# Tuning an antibody against an archaeal exosome subunit

The target is an exosome subunit from an unclassified Candidatus Bathyarchaeota archaeon, or possibly one domain of that protein.

Target sequence: MGKVPIAYIEIGVFAHATEDEEKVLEAARSLIPKEHLENVTFKKRRLKGDYGNPITFFKTKIRDIQVIEGIVENLSLNLSQDDKERVLREFDLRLDKGSLYIRLDKQLALKKNLRLCRSDPLHVKIRFKAKKAQKVAEICRQVGIIP

The binder is an antibody Fv, with these starting chains: VH: QVQLPESGPRLVKPSETLSLTCSVSGESIGSGNKRWTWIRQHPGKGLEWIGNIHPVFGAYYSPSLKTRLTISIDTSKNQFYLRLNSATAADTAVYYCARTRKILMWPSGGIGIKIVWGQGTTVTVSS VL: DIVMTQSPLSLPVTPGEPASISCRSSQSLLDSDGYSFRDWYLQKPGQSPQLLIYLISKRASGVPDRFSGSGSGTYFTLKISRVEAEDVGVYYCMQLYGNLLTFGQGTKVEIK

Backbone model:
């Protein structure tokens, strides 16, 4: 049962006051295989920005191995080769104690176009059971999210 | 180019274990998001999926064979394996190894599955 | 257990005539969201199977437009509007649901 080297995936996204909350949530949901969506619940938190404007944060944590496989497959299929190379070049910056952080353009994600993005991203955290960067990189290569 | 030769005994006695090896060349079986697959074809009949394996996510088995079936992978040897216990005459077939991979289908952006087939090897189960 | 039932199993045709092959899945799960891929493959004599139709109705690259697919629910159909001699072989429907791949029994199409 502990054979899979990924413990869980977290997906999170902010919806700002000027955005359609449902569309923003759908961007995050688009990473999840459709057959598993009914088994995935996003928790919603209401927050306030610097000027008191409402901000909503959606987050889910996924431990189901079949859902994890589907999300990783989605990343592997839809990330560009250039972005996979960038994840590898920046691996030490994106890896923290066995957690790999990938930030994606939330608007492009709705179109199944997964592109790395620094501004207002769709947040993906992959928690590996291994902690050493070399081992985590080997797993990422095996699942096709880096070259 | 990818090649997927199958190897193993051509004759297996009833109740013994049917064991096959797929030796992959032309690419690493340990990289990319693809599954390494066994498919068989009974004499004069169609294709039957047996199961597959991913080096990270493990194996999936045909429900009808699951209780007798083990598929394993050795990335250092670039090989994956079929083990089918308690063989019977009903297991006589041509056995294929294959690589199965989901791909983007241009221009719609839909998703298809690509299968690259091995040559096939005939296994006969008889006394 | 998912069972894919193809009909007919043997289909002799005259060139120029239409042909139709149907496939029925025993599992009613066809969330239209369908990561249950419903595809058609052709295995020509002496060749490995090749993809014809994916996602019920989409033609694969290079597939002539005389091939079309349709379907809903547990039922889907491959049609050849005018059979040509090169279309002989065994046609398989295929479903991928999750990680479970299932083939139909095959339909042997041959010139009479």
């Amino acid at each position: 049962m502990g054979k899979v080297p990924i413990a869980y995936i977290e997906i999170g996204v902010f919806a700002h006051a000027t955005e359609d909350e449902e569309k923003v949530l759908e961007a995050a949901r688009s990473l999840i295989p459709k057959e598993h969506l009914e088994n995935v619940t996003f928790k919603k938190r209401r927050l306030k920005g610097d000027y008191g404007n409402p901000i909503t944060f959606f987050k889910t944590k996924i431990r189901d191995i079949q859902v994890i496989e589907g999300i990783v497959e989605n990343l592997s299929l839809n990330l560009s080769q250039d972005d996979k190379e960038r994840v590898l070049r920046e691996f030490d910056l994106r890896l923290d104690k066995g957690s790999l952080y990938i930030r994606l353009d939330k608007q492009l994600a709705l179109k199944k176009n997964l592109r790395l993005c620094r501004s207002d991203p769709l947040h993906v955290k992959i928690r590996f059971k291994a902690k050493k960067a070399q081992k985590v990189a080997e797993i990422c290569r095996q699942v096709g999210i880096i070259p | 180019q990818v090649q997927l030769p199958e190897s193993g005994p051509r004759l297996v006695k009833p109740s013994e274990t049917l064991s096959l090896t797929c030796s992959v060349s032309g690419e690493s079986i340990g990289s990319g998001n693809k599954r390494w697959t066994w498919i068989r074809q009974h004499p004069g009949k169609g294709l039957e999926w047996i199961g597959n394996i991913h080096p990270v996510f493990g194996a999936y088995y045909s429900p009808s064979l699951k209780t007798r079936l083990t598929i394993s992978i050795d990335t250092s040897k670039n090989q994956f394996y079929l083990r089918l216990n308690s063989a019977t005459a009903a297991d006589t077939a041509v056995y294929y190894c294959a690589r199965t991979r989901k791909i983007l289908m241009w221009p719609s952006g839909g998703i298809g599955i690509k299968i690259v087939w091995g040559q096939g090897t005939t296994v006969t189960v008889s006394s | 257990d998912i069972v894919m039932t193809q009909s007919p199993l043997s289909l002799p045709v005259t060139p120029g005539e239409p042909a139709s092959i149907s496939c029925r899945s025993s599992q009613s799960l066809l969330d239209s969201d369908g990561y249950s891929f419903r595809d058609w493959y052709l295995q020509k004599p002496g060749q490995s199977p090749q993809l014809l139709i994916y996602l019920i109705s989409k033609r694969a690259s290079g597939v002539p437009d005389r091939f079309s697919g349709s379907g809903s629910g547990t039922y889907f159909t491959l049609k050849i509007s005018r059979v040509e001699a090169e279309d002989v072989g065994v046609y398989y429907c295929m479903q991928l649901y999750g990680n479970l791949l299932t083939f139909g029994q095959g339909t042997k199409v041959e010139i009479k």

The site is mostly helical. One stretch presents Glu69, Val72, Glu73, Ser76 and Leu77, another runs from Ile139 to Val143, and a loop adds Val4, Pro5 and Ile6. Binder residues are prefixed H: (heavy) or L: (light), and target residues have no prefix. Numbering is sequential along each chain.

Nothing here is measured: every structure is predicted, and every verdict on binding is inferred from those models. Each mutant is built on the best design so far and compared with it.

## Around Glu69 and Glu73

Q: H:Arg35 in CDR-H1 forms a salt bridge with Glu69, while H:Lys102 in CDR-H3 lies against Glu73 and pairs with its charge. What do H:p.Arg35Lys and H:p.Lys102His do together?

A: The mutant is predicted to bind more weakly, and its placement on the target becomes uncertain. Lysine has less reach than arginine and histidine is mostly uncharged, so either salt bridge could suffer.

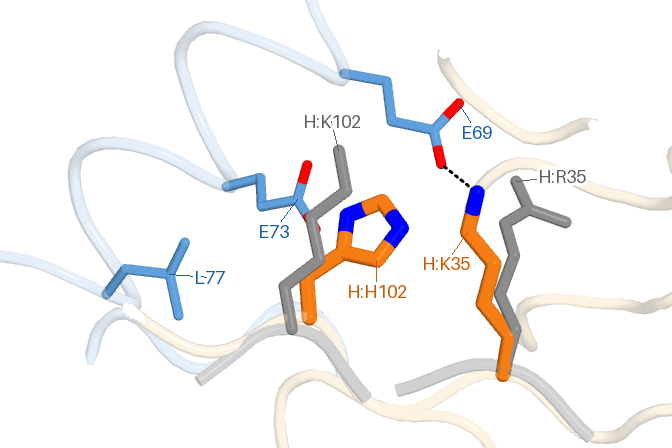
H:p.Arg35Lys and H:p.Lys102His near Glu69, Glu73 and Leu77, with old side chains gray, new ones orange and target residues blue. The close-ups each come from a single predicted structure, whose polar contacts are dashed; some don't hold up in repeat predictions, and the text doesn't count them.

Q: H:Gly32 in CDR-H1 makes a backbone-to-backbone hydrogen bond with Arg141. What if H:p.Gly32Asp accompanies H:p.Lys102Arg, which replaces the partner of Glu73?

A: The pair is predicted to be harmful, and no reliable binding arrangement emerges. Aspartate might crowd a close backbone approach, or arginine might fit poorly, but this mutant cannot separate the two.

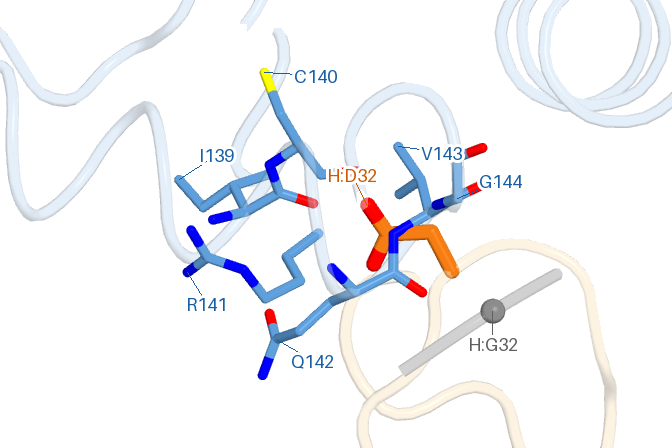
H:p.Gly32Asp beside target residues Ile139 to Gly144, with the mutant laid onto the earlier design's pose.

## CDR-H3 beside Leu77 and Glu73

Q: H:Ile111 rests against Leu77. How does the smaller side chain of H:p.Ile111Val fare?

A: It is predicted to bind more tightly and becomes the best design so far. Valine still meets Leu77. It may fit more comfortably, though the unchanged contact does not explain the gain.

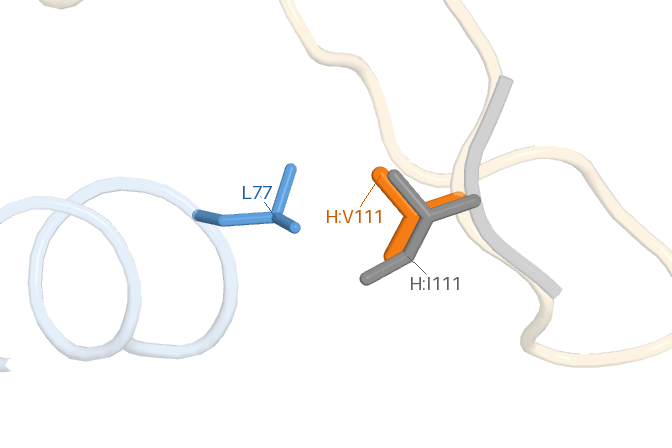
H:p.Ile111Val next to Leu77.

Q: What happens with H:p.Lys102Arg alone, in place of the lysine that pairs with Glu73?

A: This is predicted to be very harmful, leaving the antibody without a dependable position on the target. Positive charge is apparently not enough, and arginine's broad, flat tip may not fit where lysine's compact amine does.

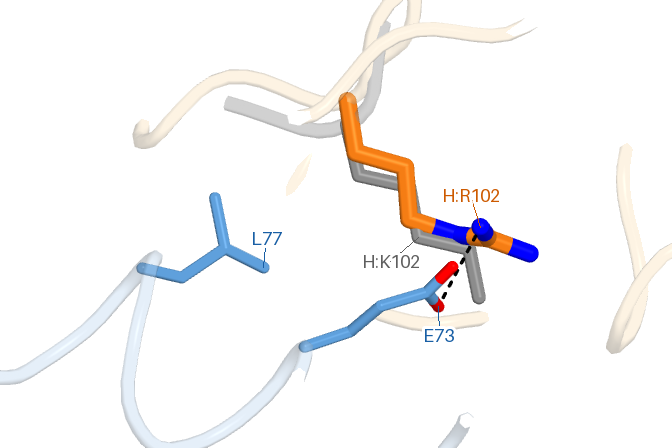
H:p.Lys102Arg near Glu73 and Leu77.

## Across the heavy-chain loops

Q: H:Gly30 in CDR-H1 only grazes Gln142, and H:Arg35 pairs with Glu69. What comes of H:p.Gly30Ser with H:p.Arg35Leu?

A: The mutant is predicted to bind much more weakly, and the model cannot place it with confidence. Leucine cannot form a salt bridge, which is a plausible cause, although serine may contribute.

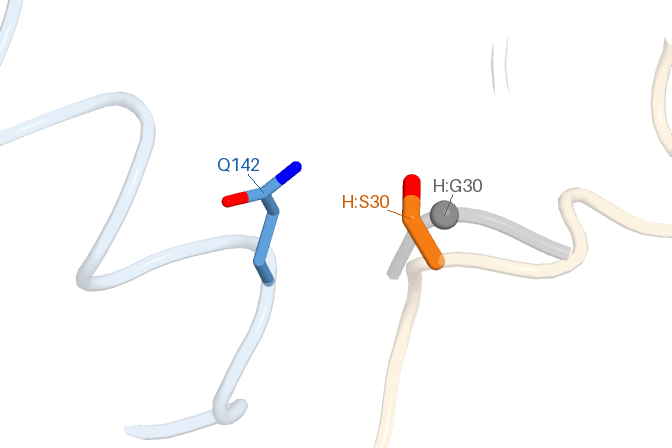
H:p.Gly30Ser near Gln142, with the mutant laid onto the earlier design's pose.

Q: H:Val56 in CDR-H2 nestles among Pro5, Gln142 and Val143. What does H:p.Val56Leu do there?

A: The swap is predicted to be harmful, and the bound arrangement is left in doubt. Both residues are hydrophobic, so shape is the likely issue: leucine is longer and branches farther from the backbone.

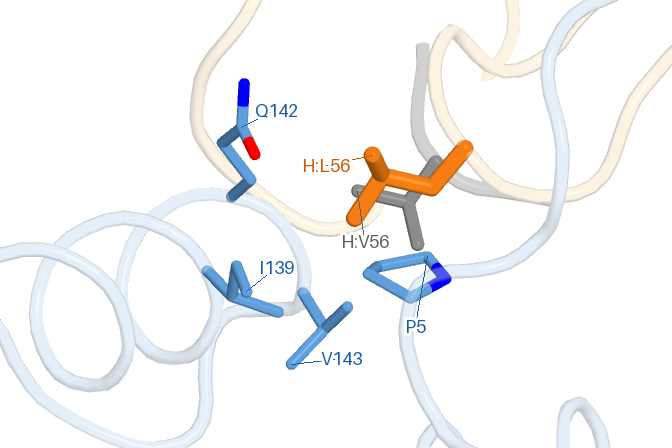
H:p.Val56Leu among Pro5, Ile139, Gln142 and Val143.

Q: How does H:p.Lys102Ala, which trims the side chain facing Glu73 to a methyl group, compare?

A: It is predicted to bind more weakly, with no trustworthy pose. Alanine offers neither charge nor reach. Taken with the arginine result, this suggests the position needs both lysine's charge and its shape.

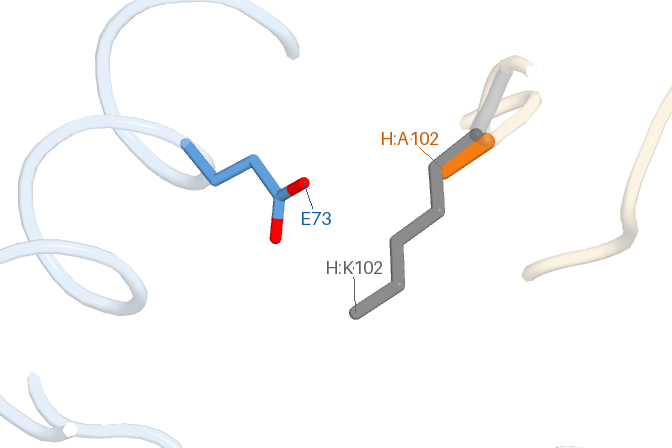
H:p.Lys102Ala near Glu73, with the mutant laid onto the earlier design's pose.

## Where both chains face the central helix

Q: H:Trp106 in CDR-H3 has no consistent target contact, and L:Asn99 in CDR-L3 just brushes Glu69. What follows from H:p.Trp106Arg plus L:p.Asn99Tyr?

A: The mutant is predicted to bind much more tightly, and both mutations are carried forward. L:Tyr99 lies against Glu69 and Glu73 and hydrogen-bonds to Glu73, while H:Arg106 makes no lasting contact. A ring that fills space and offers a hydroxyl could explain the gain, but neither mutation is tested alone.

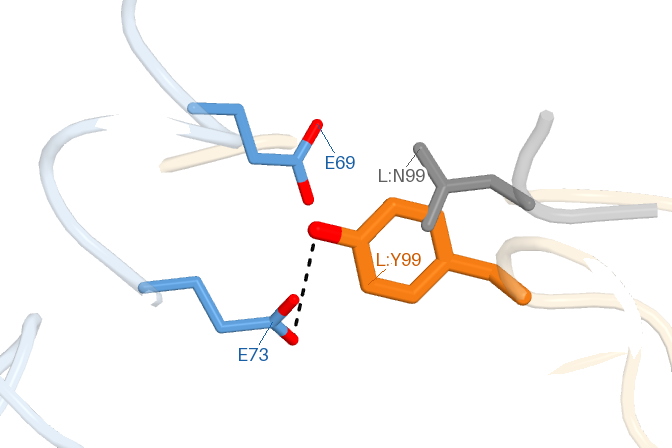
L:p.Asn99Tyr beside Glu69 and Glu73.

Q: H:Asn33 in CDR-H1 touches Ser76, and H:Val111 touches Leu77. What is the effect of H:p.Asn33Arg with H:p.Val111Trp?

A: Together they are predicted to be very harmful. Both new side chains contact Leu77, and position H:33 no longer meets Ser76. Two bulky residues may crowd this spot, though their individual effects are unknown.

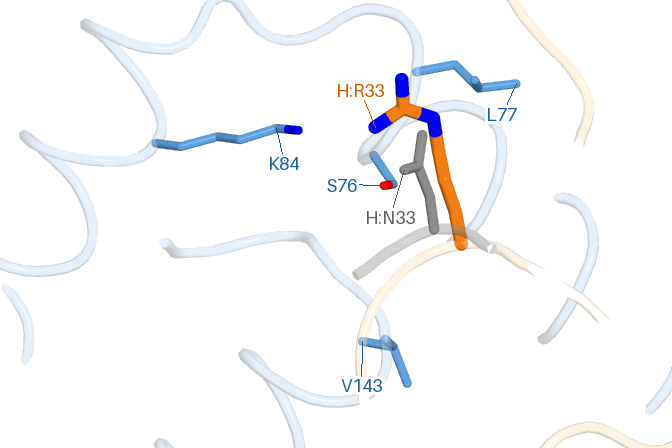
H:p.Asn33Arg near Ser76, Leu77, Lys84 and Val143.

## The rim near Lys112 and Glu35

Q: H:Gly109 in CDR-H3 has no regular partner on the target. What does H:p.Gly109Arg change?

A: It is predicted to be harmless but no real help, and it is not kept. The arginine hydrogen-bonds to the backbone of Lys112, and H:Asn33 picks up a contact with Glu73. Lost glycine flexibility or nearby positive charges may offset these additions.

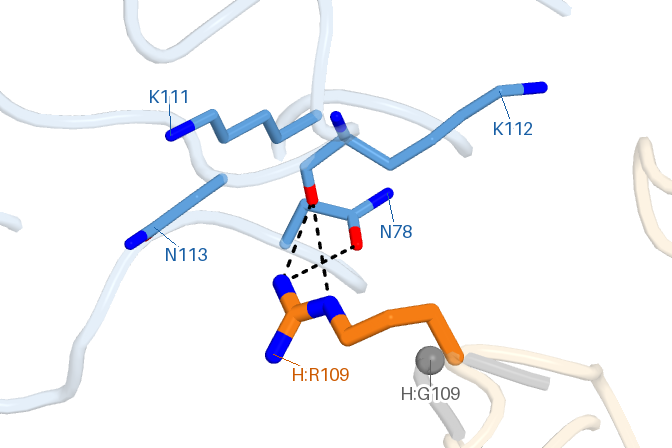
H:p.Gly109Arg near Asn78, Lys111, Lys112 and Asn113.

Q: L:Gly98 in CDR-L3 also lacks a consistent contact. How does L:p.Gly98Lys fare?

A: This one is predicted to be helpful and joins the best design so far. The lysine reaches Glu35 and rests against it. Opposite charges probably suit each other here, although no salt bridge is modelled.

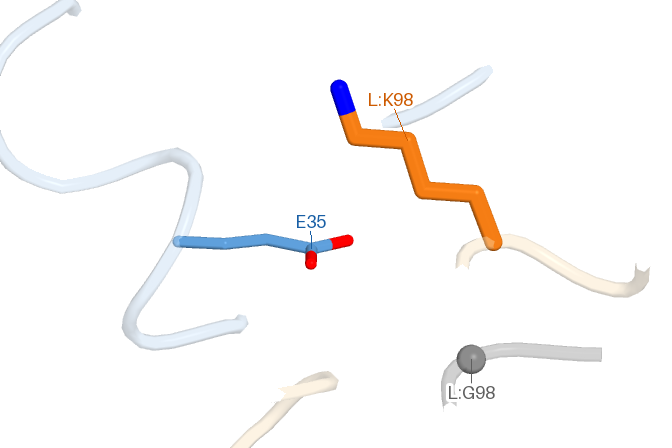
L:p.Gly98Lys next to Glu35.

Q: With L:Lys98 in place, H:Gly109 still makes no regular contact. What does H:p.Gly109Arg do in this background?

A: Now the mutant is predicted to bind more weakly. The arginine finds no stable partner, so it may bring costs without compensation. The contacts do not reveal why the background matters.

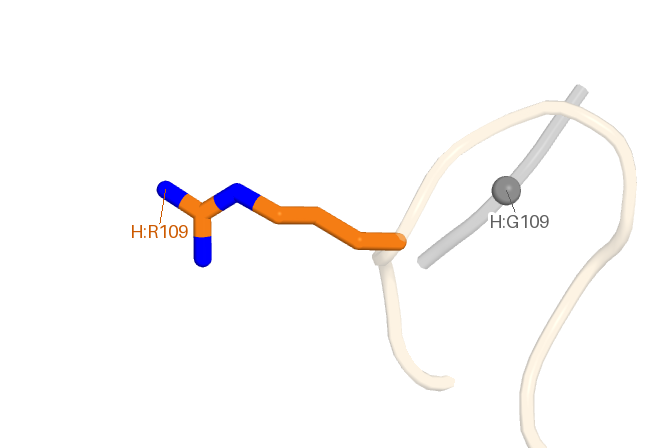
H:p.Gly109Arg, with no target residue close enough to be drawn.

## CDR-H1 from Gln142 to Glu69

Q: H:Gly30 skims Arg141 and Gln142, while H:Gly109 remains unpartnered. What about H:p.Gly30Thr with H:p.Gly109Arg?

A: The combination is predicted to be harmful. Threonine settles against Gln142 and arginine hydrogen-bonds to the backbone of Lys111, but H:Asn33 loses Ser76. Since the arginine alone is already unfavorable in this background, threonine's own effect is unclear.

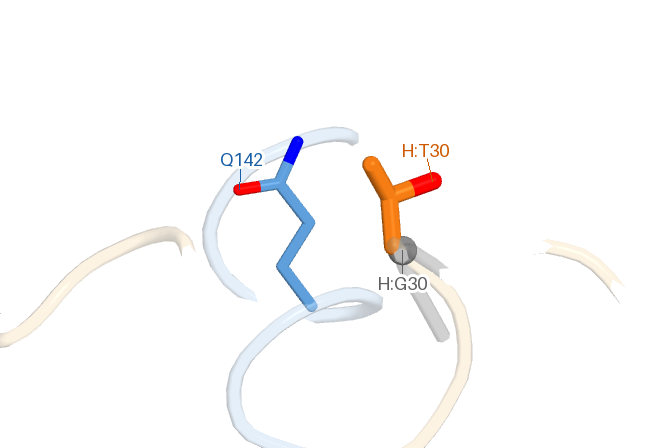
H:p.Gly30Thr beside Gln142.

Q: What happens when H:p.Arg35Phe puts an aromatic ring in place of the salt bridge to Glu69?

A: The mutant is predicted to bind far more weakly. Phenylalanine hardly reaches Glu69. In CDR-H2, H:Pro55 gains a contact with Gln142, while H:Phe57 loses Ile6. The missing charge pair is the likely cause, and lysine's earlier showing, though in a double mutant, hints that arginine's shape may matter too.

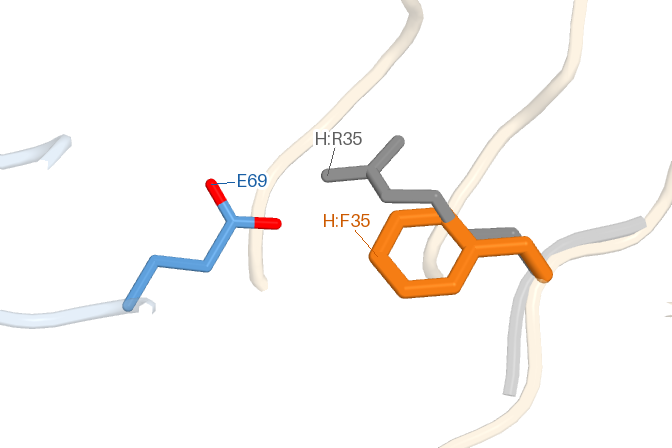
H:p.Arg35Phe near Glu69.

## What this target wants

The best design overall carries H:p.Ile111Val, H:p.Trp106Arg, L:p.Asn99Tyr and L:p.Gly98Lys. It is predicted to bind much more tightly than the start, with a confidently modelled interface.

Its sequences: VH: QVQLPESGPRLVKPSETLSLTCSVSGESIGSGNKRWTWIRQHPGKGLEWIGNIHPVFGAYYSPSLKTRLTISIDTSKNQFYLRLNSATAADTAVYYCARTRKILMRPSGGVGIKIVWGQGTTVTVSS VL: DIVMTQSPLSLPVTPGEPASISCRSSQSLLDSDGYSFRDWYLQKPGQSPQLLIYLISKRASGVPDRFSGSGSGTYFTLKISRVEAEDVGVYYCMQLYKYLLTFGQGTKVEIK

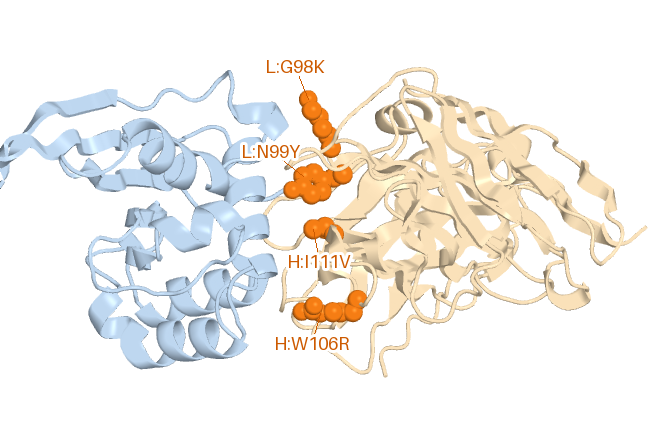
The whole final complex, with the target pale blue, the binder pale orange and side chains that differ from the start as orange spheres.

The predictions favor keeping H:Arg35 opposite Glu69 and H:Lys102 opposite Glu73. Every mutant that replaces either is predicted to bind more weakly, even when the charge is preserved.

They also favor compact hydrophobic side chains: valine at H:56 beside Pro5, Ile139, Gln142 and Val143, and valine at H:111 against Leu77. On the light chain, they favor lysine at L:98 near Glu35 and tyrosine at L:99 against both central glutamates, the latter tested only alongside H:Arg106.

Other contacts persist without being tested individually. H:Phe57 covers Val4, Ile6, Glu69, Val72 and Val143, H:Tyr60 hydrogen-bonds to Glu69, H:His54 meets Val143, and H:Leu104 meets Leu77. H:Gly32 holds its backbone bond to Arg141, and in the final model H:Asn33 touches Ser76 and Val143 while L:Asp33 forms a salt bridge with Lys112.

The predictions argue against lengthening H:56, enlarging H:33 and H:111 together, or placing arginine at H:109, where even a new hydrogen bond brings no predicted gain.